# Shaping a nanobody against the protease Prp

The nanobody covers a patch of the ribosomal processing cysteine protease Prp made up of one face of a helix, a neighbouring strand and nearby loops. Structures and binding outcomes here are all computed, not measured.

Target: MIQATFIRRKGILESVELTGHAGSGEYGFDIVCAAVSTLSMNLVNALEVLADCTVSLQMDEFDGGYMKIDLSYITNKSDEKVQLLFEAFLLGITNLAENSPEFVTAKIMTQ

Starting nanobody: EVQLLESGGGLVQAGDSLRLSCAASGRALRYYVVGWFRQAPGKEREFVAAISLFGAITYYADSVKGRFTISRDNAKNTVYLQMNSLKPEDTAIYYCAAVQNIKDNDFSSASQYQYWGQGTQVTVSS

Residues are numbered sequentially along each chain, not by an antibody scheme. Substitutions are always in the nanobody, and each mutant is compared with its parent, the best design up to that point.

## Mutant 1

Problem: CDR1's Ala28 has no steady contact. In CDR3, Asn101 rests on target Ser56, and Asn105 hydrogen-bonds to target Asp52 and Thr54. What do Ala28Thr, Asn101Asp and Asn105Asp do?

Solution: Predicted binding is stronger, and this becomes the parent. Asp101 bonds to target Ser56, Gln58 and the Leu57 backbone. Asp105 takes over from binder Asp104 in bonding to target Thr75, while Thr28 stays clear. Carboxylates accept hydrogen bonds well, which may suit these hydroxyl-bearing sites.

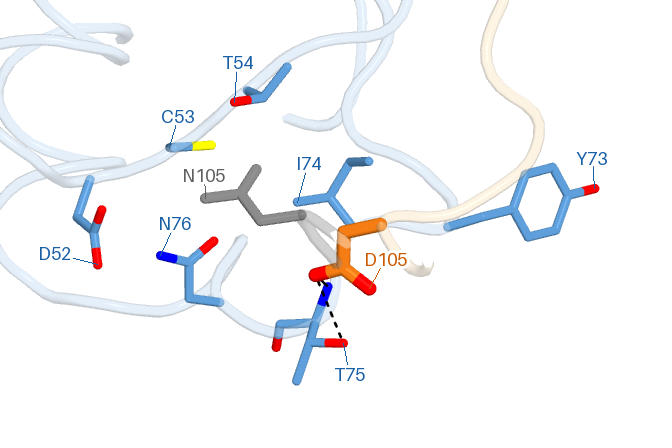
Asn105Asp near target Asp52, Thr54 and Thr75, with the old side chain gray, the new one orange and target residues blue. Here and below, any dashes link polar atoms that lie close in one sampled model; some don't hold up in repeat predictions, and the text doesn't count them.

## Mutant 2

Problem: CDR2's Ile57 packs against target Glu48 and Asp52. In CDR3, Ile102 lies along target Thr54 to Ser56 and Ile74, and Phe107 meets Thr54. How do Ile57Tyr, Ile102Val and Phe107Tyr fare?

Solution: They are predicted to weaken binding greatly, and no reliable pose emerges. The tyrosines may crowd the site, or valine may underfill it.

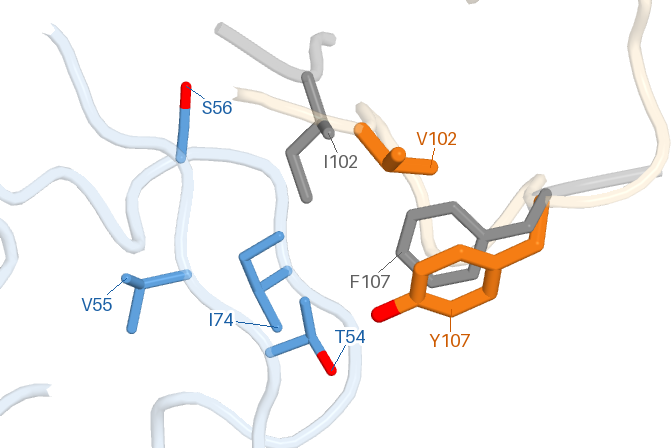
Ile102Val and Phe107Tyr, overlaid on the parent's pose, near target Thr54, Val55, Ser56 and Ile74.

## Mutant 3

Problem: In CDR3, Gln100 packs against target Leu57 and pairs with its backbone, while Ser109 has no steady contact. What follows from Gln100Asn and Ser109Thr?

Solution: Predicted binding strengthens, and both carry forward. The Asn100 backbone bonds to target Ser56, and Thr109 stays clear. Binder Asp101 loses its Ser56 and Leu57 bonds, but binder Tyr31, Leu53 and Ile57 gain packing on target Glu61, Leu57 and Cys53, respectively. The shorter side chain may let the loops settle differently.

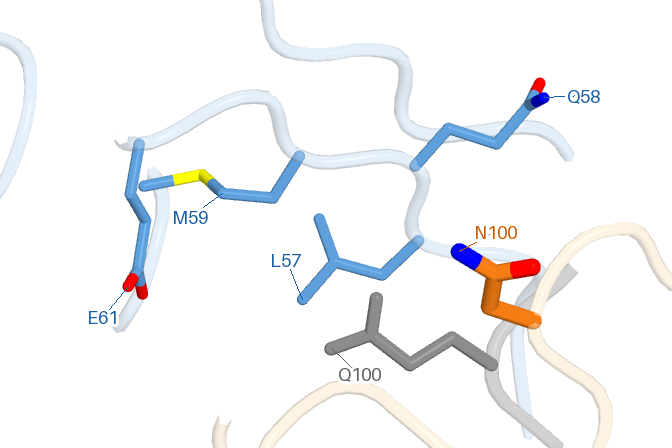
Gln100Asn near target Leu57, Gln58 and Met59.

## Mutant 4

Problem: Binder Asn100 bonds to target Ser56, and binder Asp105 to Thr75. What happens when Asn100Gln and Asp105Asn restore the starting residues?

Solution: Predicted binding is far weaker, with no dependable pose. One or both of the earlier substitutions at these positions probably matter.

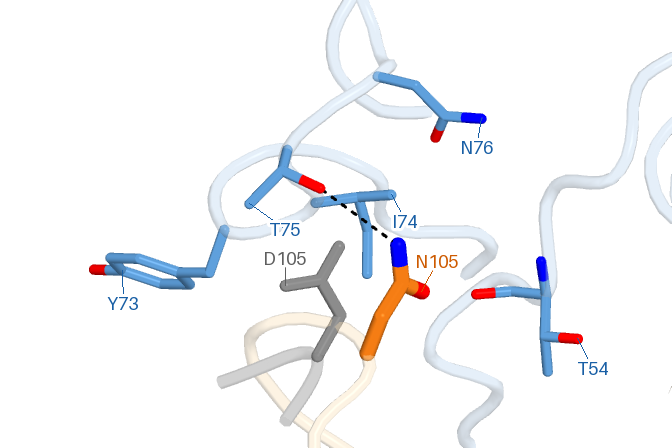
Asp105Asn near target Ile74 and Thr75.

## Mutant 5

Problem: CDR2's Tyr59 hydrogen-bonds to target Thr54, and binder Asn100 to Ser56. What comes of adding charges with Tyr59Arg and Asn100Glu?

Solution: The pair is predicted to weaken binding sharply. Arg59 only grazes target Asp52, and Glu100 pairs with the target Leu57 backbone. Losing the tyrosine's bond without gaining a salt bridge may be part of the cost.

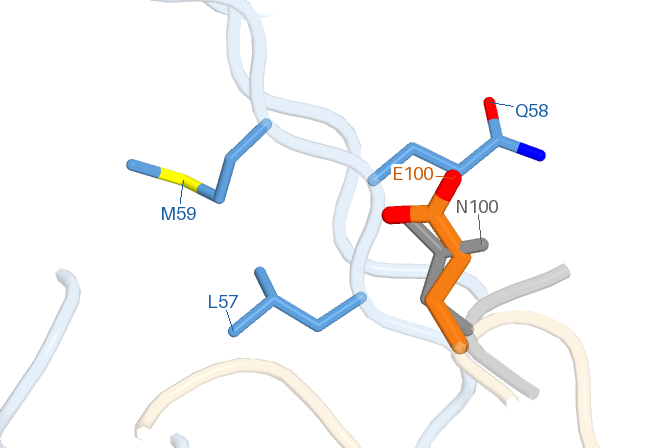
Asn100Glu near target Leu57, Gln58 and Met59.

## Mutant 6

Problem: CDR1's Tyr31 covers target Met41, Leu57 and Met59 and bonds to Glu61, while binder Phe107 rests on Thr54. What is the effect of Tyr31His and Phe107Gln?

Solution: Predicted binding is much weaker. His31 keeps only Leu57 and Met59, and Gln107 hardly reaches Thr54. These smaller, more polar side chains probably bury less hydrophobic surface.

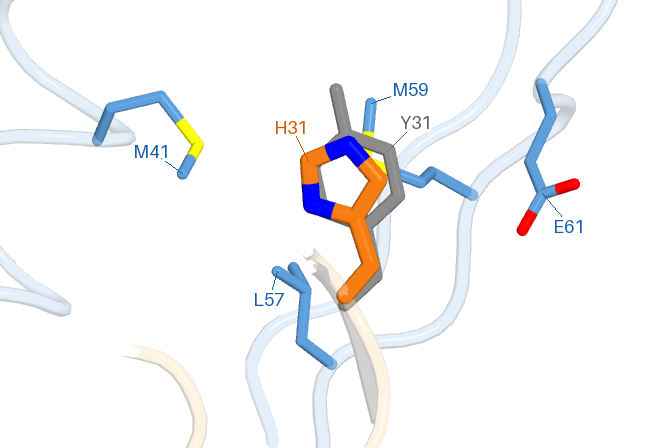
Tyr31His near target Met41, Leu57, Met59 and Glu61.

## Mutant 7

Problem: CDR1's Gly26 brushes target Phe62. In CDR2, Leu53 packs against target Leu57, and Ile57 against Glu48, Asp52 and Cys53. How do Gly26Val, Leu53Asp and Ile57Arg perform?

Solution: They are predicted to weaken binding severely, leaving the pose uncertain. Asp53 would put a negative charge beside a leucine and near target Glu48, a plausible penalty.

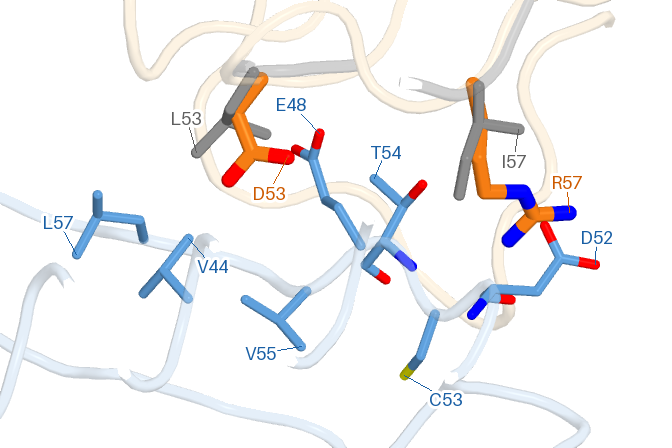
Leu53Asp and Ile57Arg, overlaid on the parent's pose, near target Glu48, Asp52 and Leu57.

## Mutant 8

Problem: Binder Ile57 lies against target Glu48, Asp52 and Cys53, and binder Asp105 bonds to Thr75. Where do Ile57Ser and Asp105Asn lead?

Solution: Predicted binding is far weaker. Ser57 merely skims Asp52, Asn105 makes only glancing contacts, and binder Tyr59 loses target Thr54. Serine seems too small for the space, and the neutral amide may hold Thr75 less well.

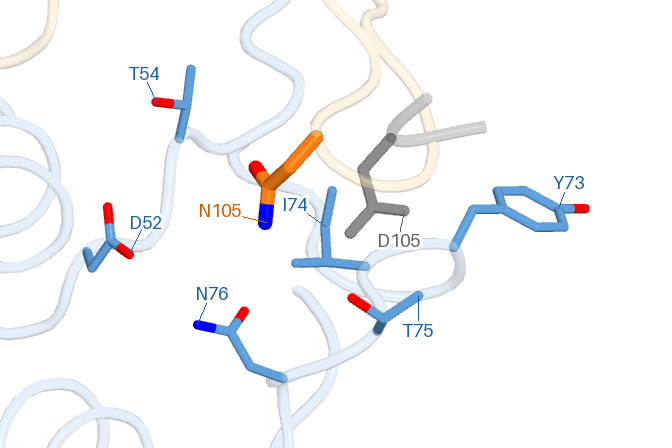
Asp105Asn near target Thr54, Ile74, Thr75 and Asn76.

## Mutant 9

Problem: In CDR2, the Ser52 side chain and Leu53 backbone both bond to target Glu48, and Leu53 touches target Leu57. What do Ser52Ile and Leu53Met change?

Solution: They are predicted to weaken binding markedly, with no trustworthy pose. Isoleucine has no hydroxyl to offer Glu48, and its bulk may displace the loop.

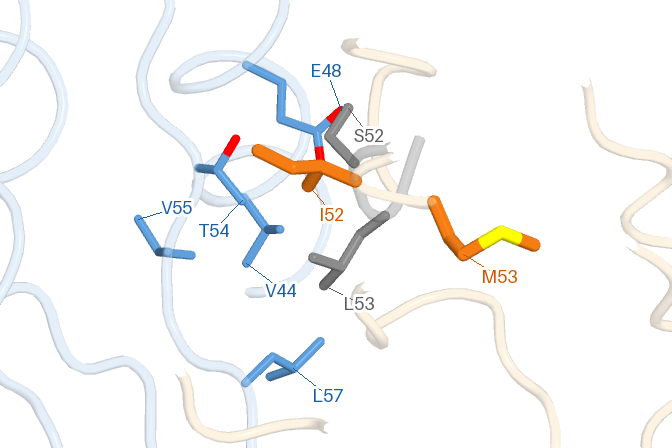
Ser52Ile and Leu53Met, overlaid on the parent's pose, near target Val44, Glu48 and Leu57.

## Mutant 10

Problem: Binder Tyr59, Asn100 and Asp101 meet target Thr54, Ser56 and Gln58, respectively. What results from Tyr59Thr, Asn100Met and Asp101Asn?

Solution: Predicted binding is much weaker. Thr59 loses contact, while Asn101 keeps Gln58. Met100 packs against target Leu57 and Met59, but binder Tyr31, Leu53 and Ile57 give up the packing gained in mutant 3. One residue's new contacts may thus come at its neighbours' expense.

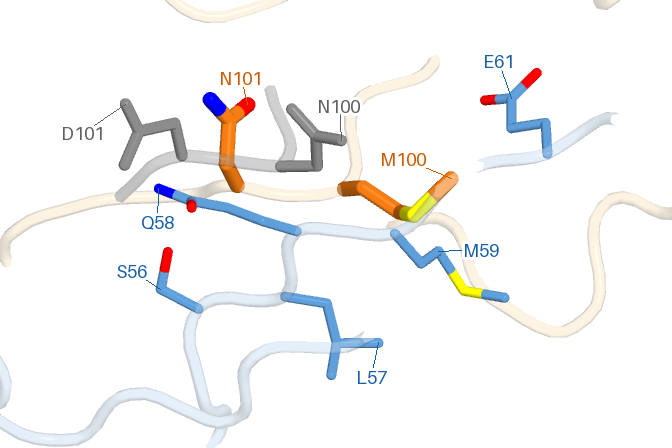
Asn100Met and Asp101Asn near target Ser56, Leu57, Gln58 and Met59.

## Mutant 11

Problem: CDR1's Arg27 grazes target Met59 and Phe62, binder Leu53 meets target Leu57, and binder Asp105 bonds to Thr75. How do Arg27Lys, Leu53Lys and Asp105Asn turn out?

Solution: The trio is predicted to weaken binding greatly, and no convincing pose forms. Lysine probably suits the leucine contact poorly, though the amide at 105 could also be responsible.

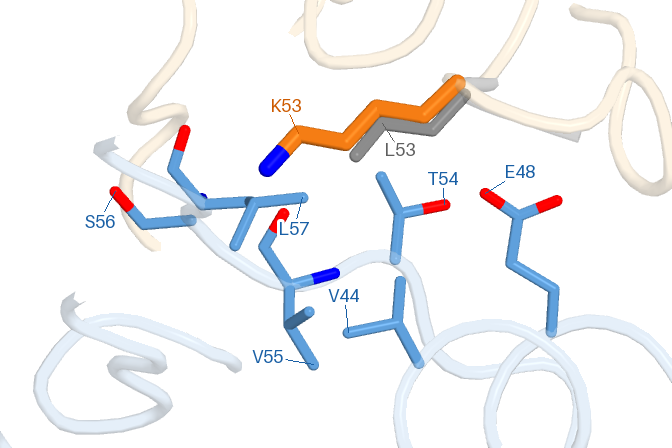
Leu53Lys, overlaid on the parent's pose, near target Val44, Glu48 and Leu57.

## Mutant 12

Problem: Binder Tyr31 spans target Met41, Leu57, Met59 and Glu61. CDR1's Val33 brushes target Thr54, to which binder Tyr59 bonds. What about Tyr31Arg, Val33Ser and Tyr59Met?

Solution: Predicted binding is far weaker, and the pose is unresolved. Arginine may be a poor cover for the methionines, and Met59 in the binder lacks tyrosine's hydroxyl.

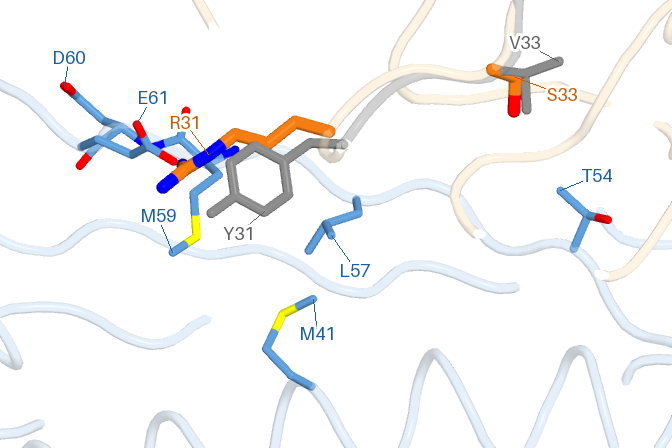
Tyr31Arg and Val33Ser, overlaid on the parent's pose, near target Met41, Thr54, Met59 and Glu61.

## Mutant 13

Problem: In CDR3, Ile102 packs against and bonds to target Ser56, Asp104 grazes Tyr73, and Asp105 bonds to Thr75. What do Ile102Phe, Asp104Leu and Asp105Gln bring?

Solution: They are predicted to weaken binding substantially. Phe102 still touches Ser56, Leu104 has no steady partner, and Gln105 rests on target Ile74. The lost hydrogen bonds to Ser56 and Thr75 are a likely cause.

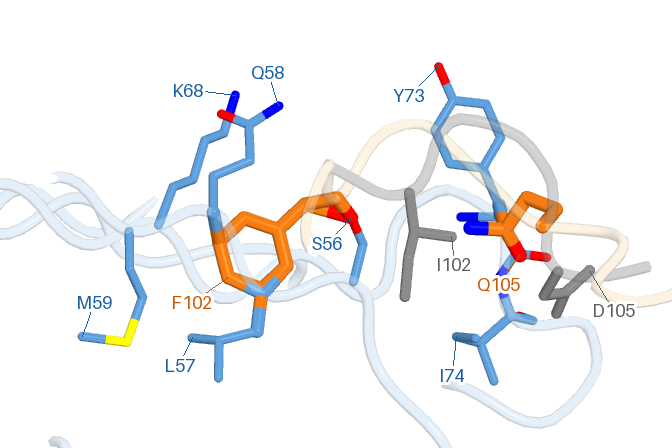
Ile102Phe and Asp105Gln near target Ser56, Tyr73 and Ile74, with the parent laid onto the new pose.

## Mutant 14

Problem: CDR2's Ala56 packs against target Glu48 and Val49, and binder Asn100 bonds to target Ser56. How do Ala56Gly and Asn100Gln compare?

Solution: Predicted binding is much weaker. Gly56 bonds to Glu48 through its backbone but has no methyl group for Val49. Gln100 pairs with the target Leu57 backbone, while binder Tyr31 and Leu53 lose their packing on that leucine. Thinner hydrophobic contact may explain the drop.

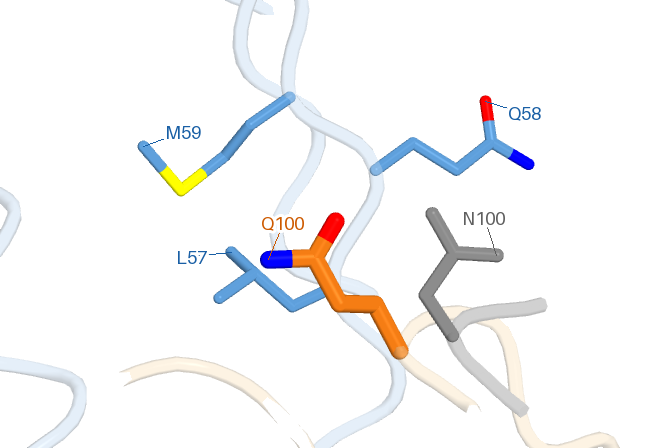
Asn100Gln near target Leu57, Gln58 and Met59.

## Mutant 15

Problem: Binder Gly26 brushes target Phe62, and binder Asp101 rests against Gln58. What happens with Gly26Ser and Asp101Thr?

Solution: They are predicted to weaken binding. Ser26 makes no steady contact, Thr101 only skims target Ser56 and Gln58, and binder Tyr59 and Asn100 lose their hydrogen bonds. Branched threonine may shift CDR3 along the strand.

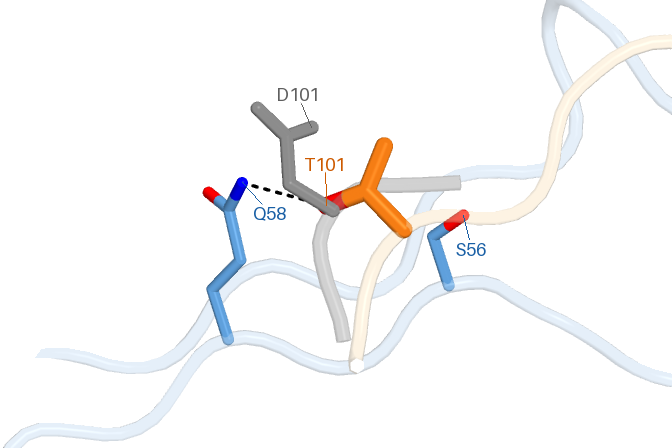
Asp101Thr near target Ser56 and Gln58.

## Mutant 16

Problem: In CDR1, Arg27 grazes target Met59 and Phe62, and Arg30 has no steady contact. What is the result of Arg27Ile and Arg30Gly?

Solution: Predicted binding is stronger, and both are kept. Neither new residue touches the target steadily, so the contacts do not explain the gain.

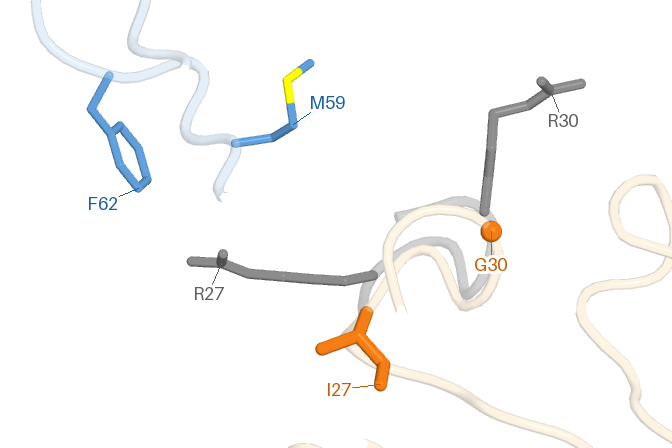
Arg27Ile and Arg30Gly near target Met59 and Phe62.

## What the target wants

The best design is mutant 16, with far stronger predicted binding than the start. It carries Arg27Ile, Ala28Thr, Arg30Gly, Gln100Asn, Asn101Asp, Asn105Asp and Ser109Thr.

Final nanobody: EVQLLESGGGLVQAGDSLRLSCAASGITLGYYVVGWFRQAPGKEREFVAAISLFGAITYYADSVKGRFTISRDNAKNTVYLQMNSLKPEDTAIYYCAAVNDIKDDDFSTASQYQYWGQGTQVTVSS

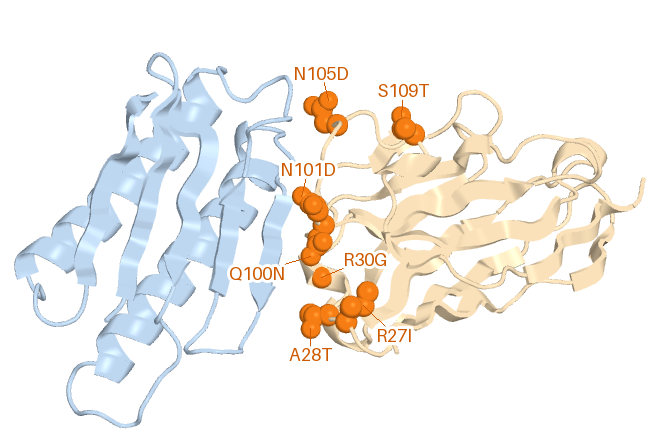
The final complex, with the target pale blue, the nanobody pale orange and side chains that differ from the start as orange spheres.

Substitutions were always made in groups, so individual preferences remain inferences. At the target's helix, the predictions favor a small hydroxyl at binder position 52, joining the CDR2 backbone in bonding to Glu48. Hydrophobic binder Phe54 and Ala56 cover the helix face, with Ile57 on the adjoining loop. Binder Tyr31 and Leu53 supply an aromatic and an aliphatic cover for target Leu57, with the tyrosine also on Met59.

Along the strand and loops, the predictions favor short polar residues at binder positions 100 and 101, with the Asn100 and Ile102 backbones bonding to target Ser56 and Asp101 against Gln58. They also favor binder Asp105 for target Thr75, and the aromatic binder pair Tyr59 and Phe107 at Thr54.

The changes to avoid, on these predictions, are charge at binder positions 31, 53 and 57, longer side chains at 100, amides at 105 and loss of the tyrosine at 59.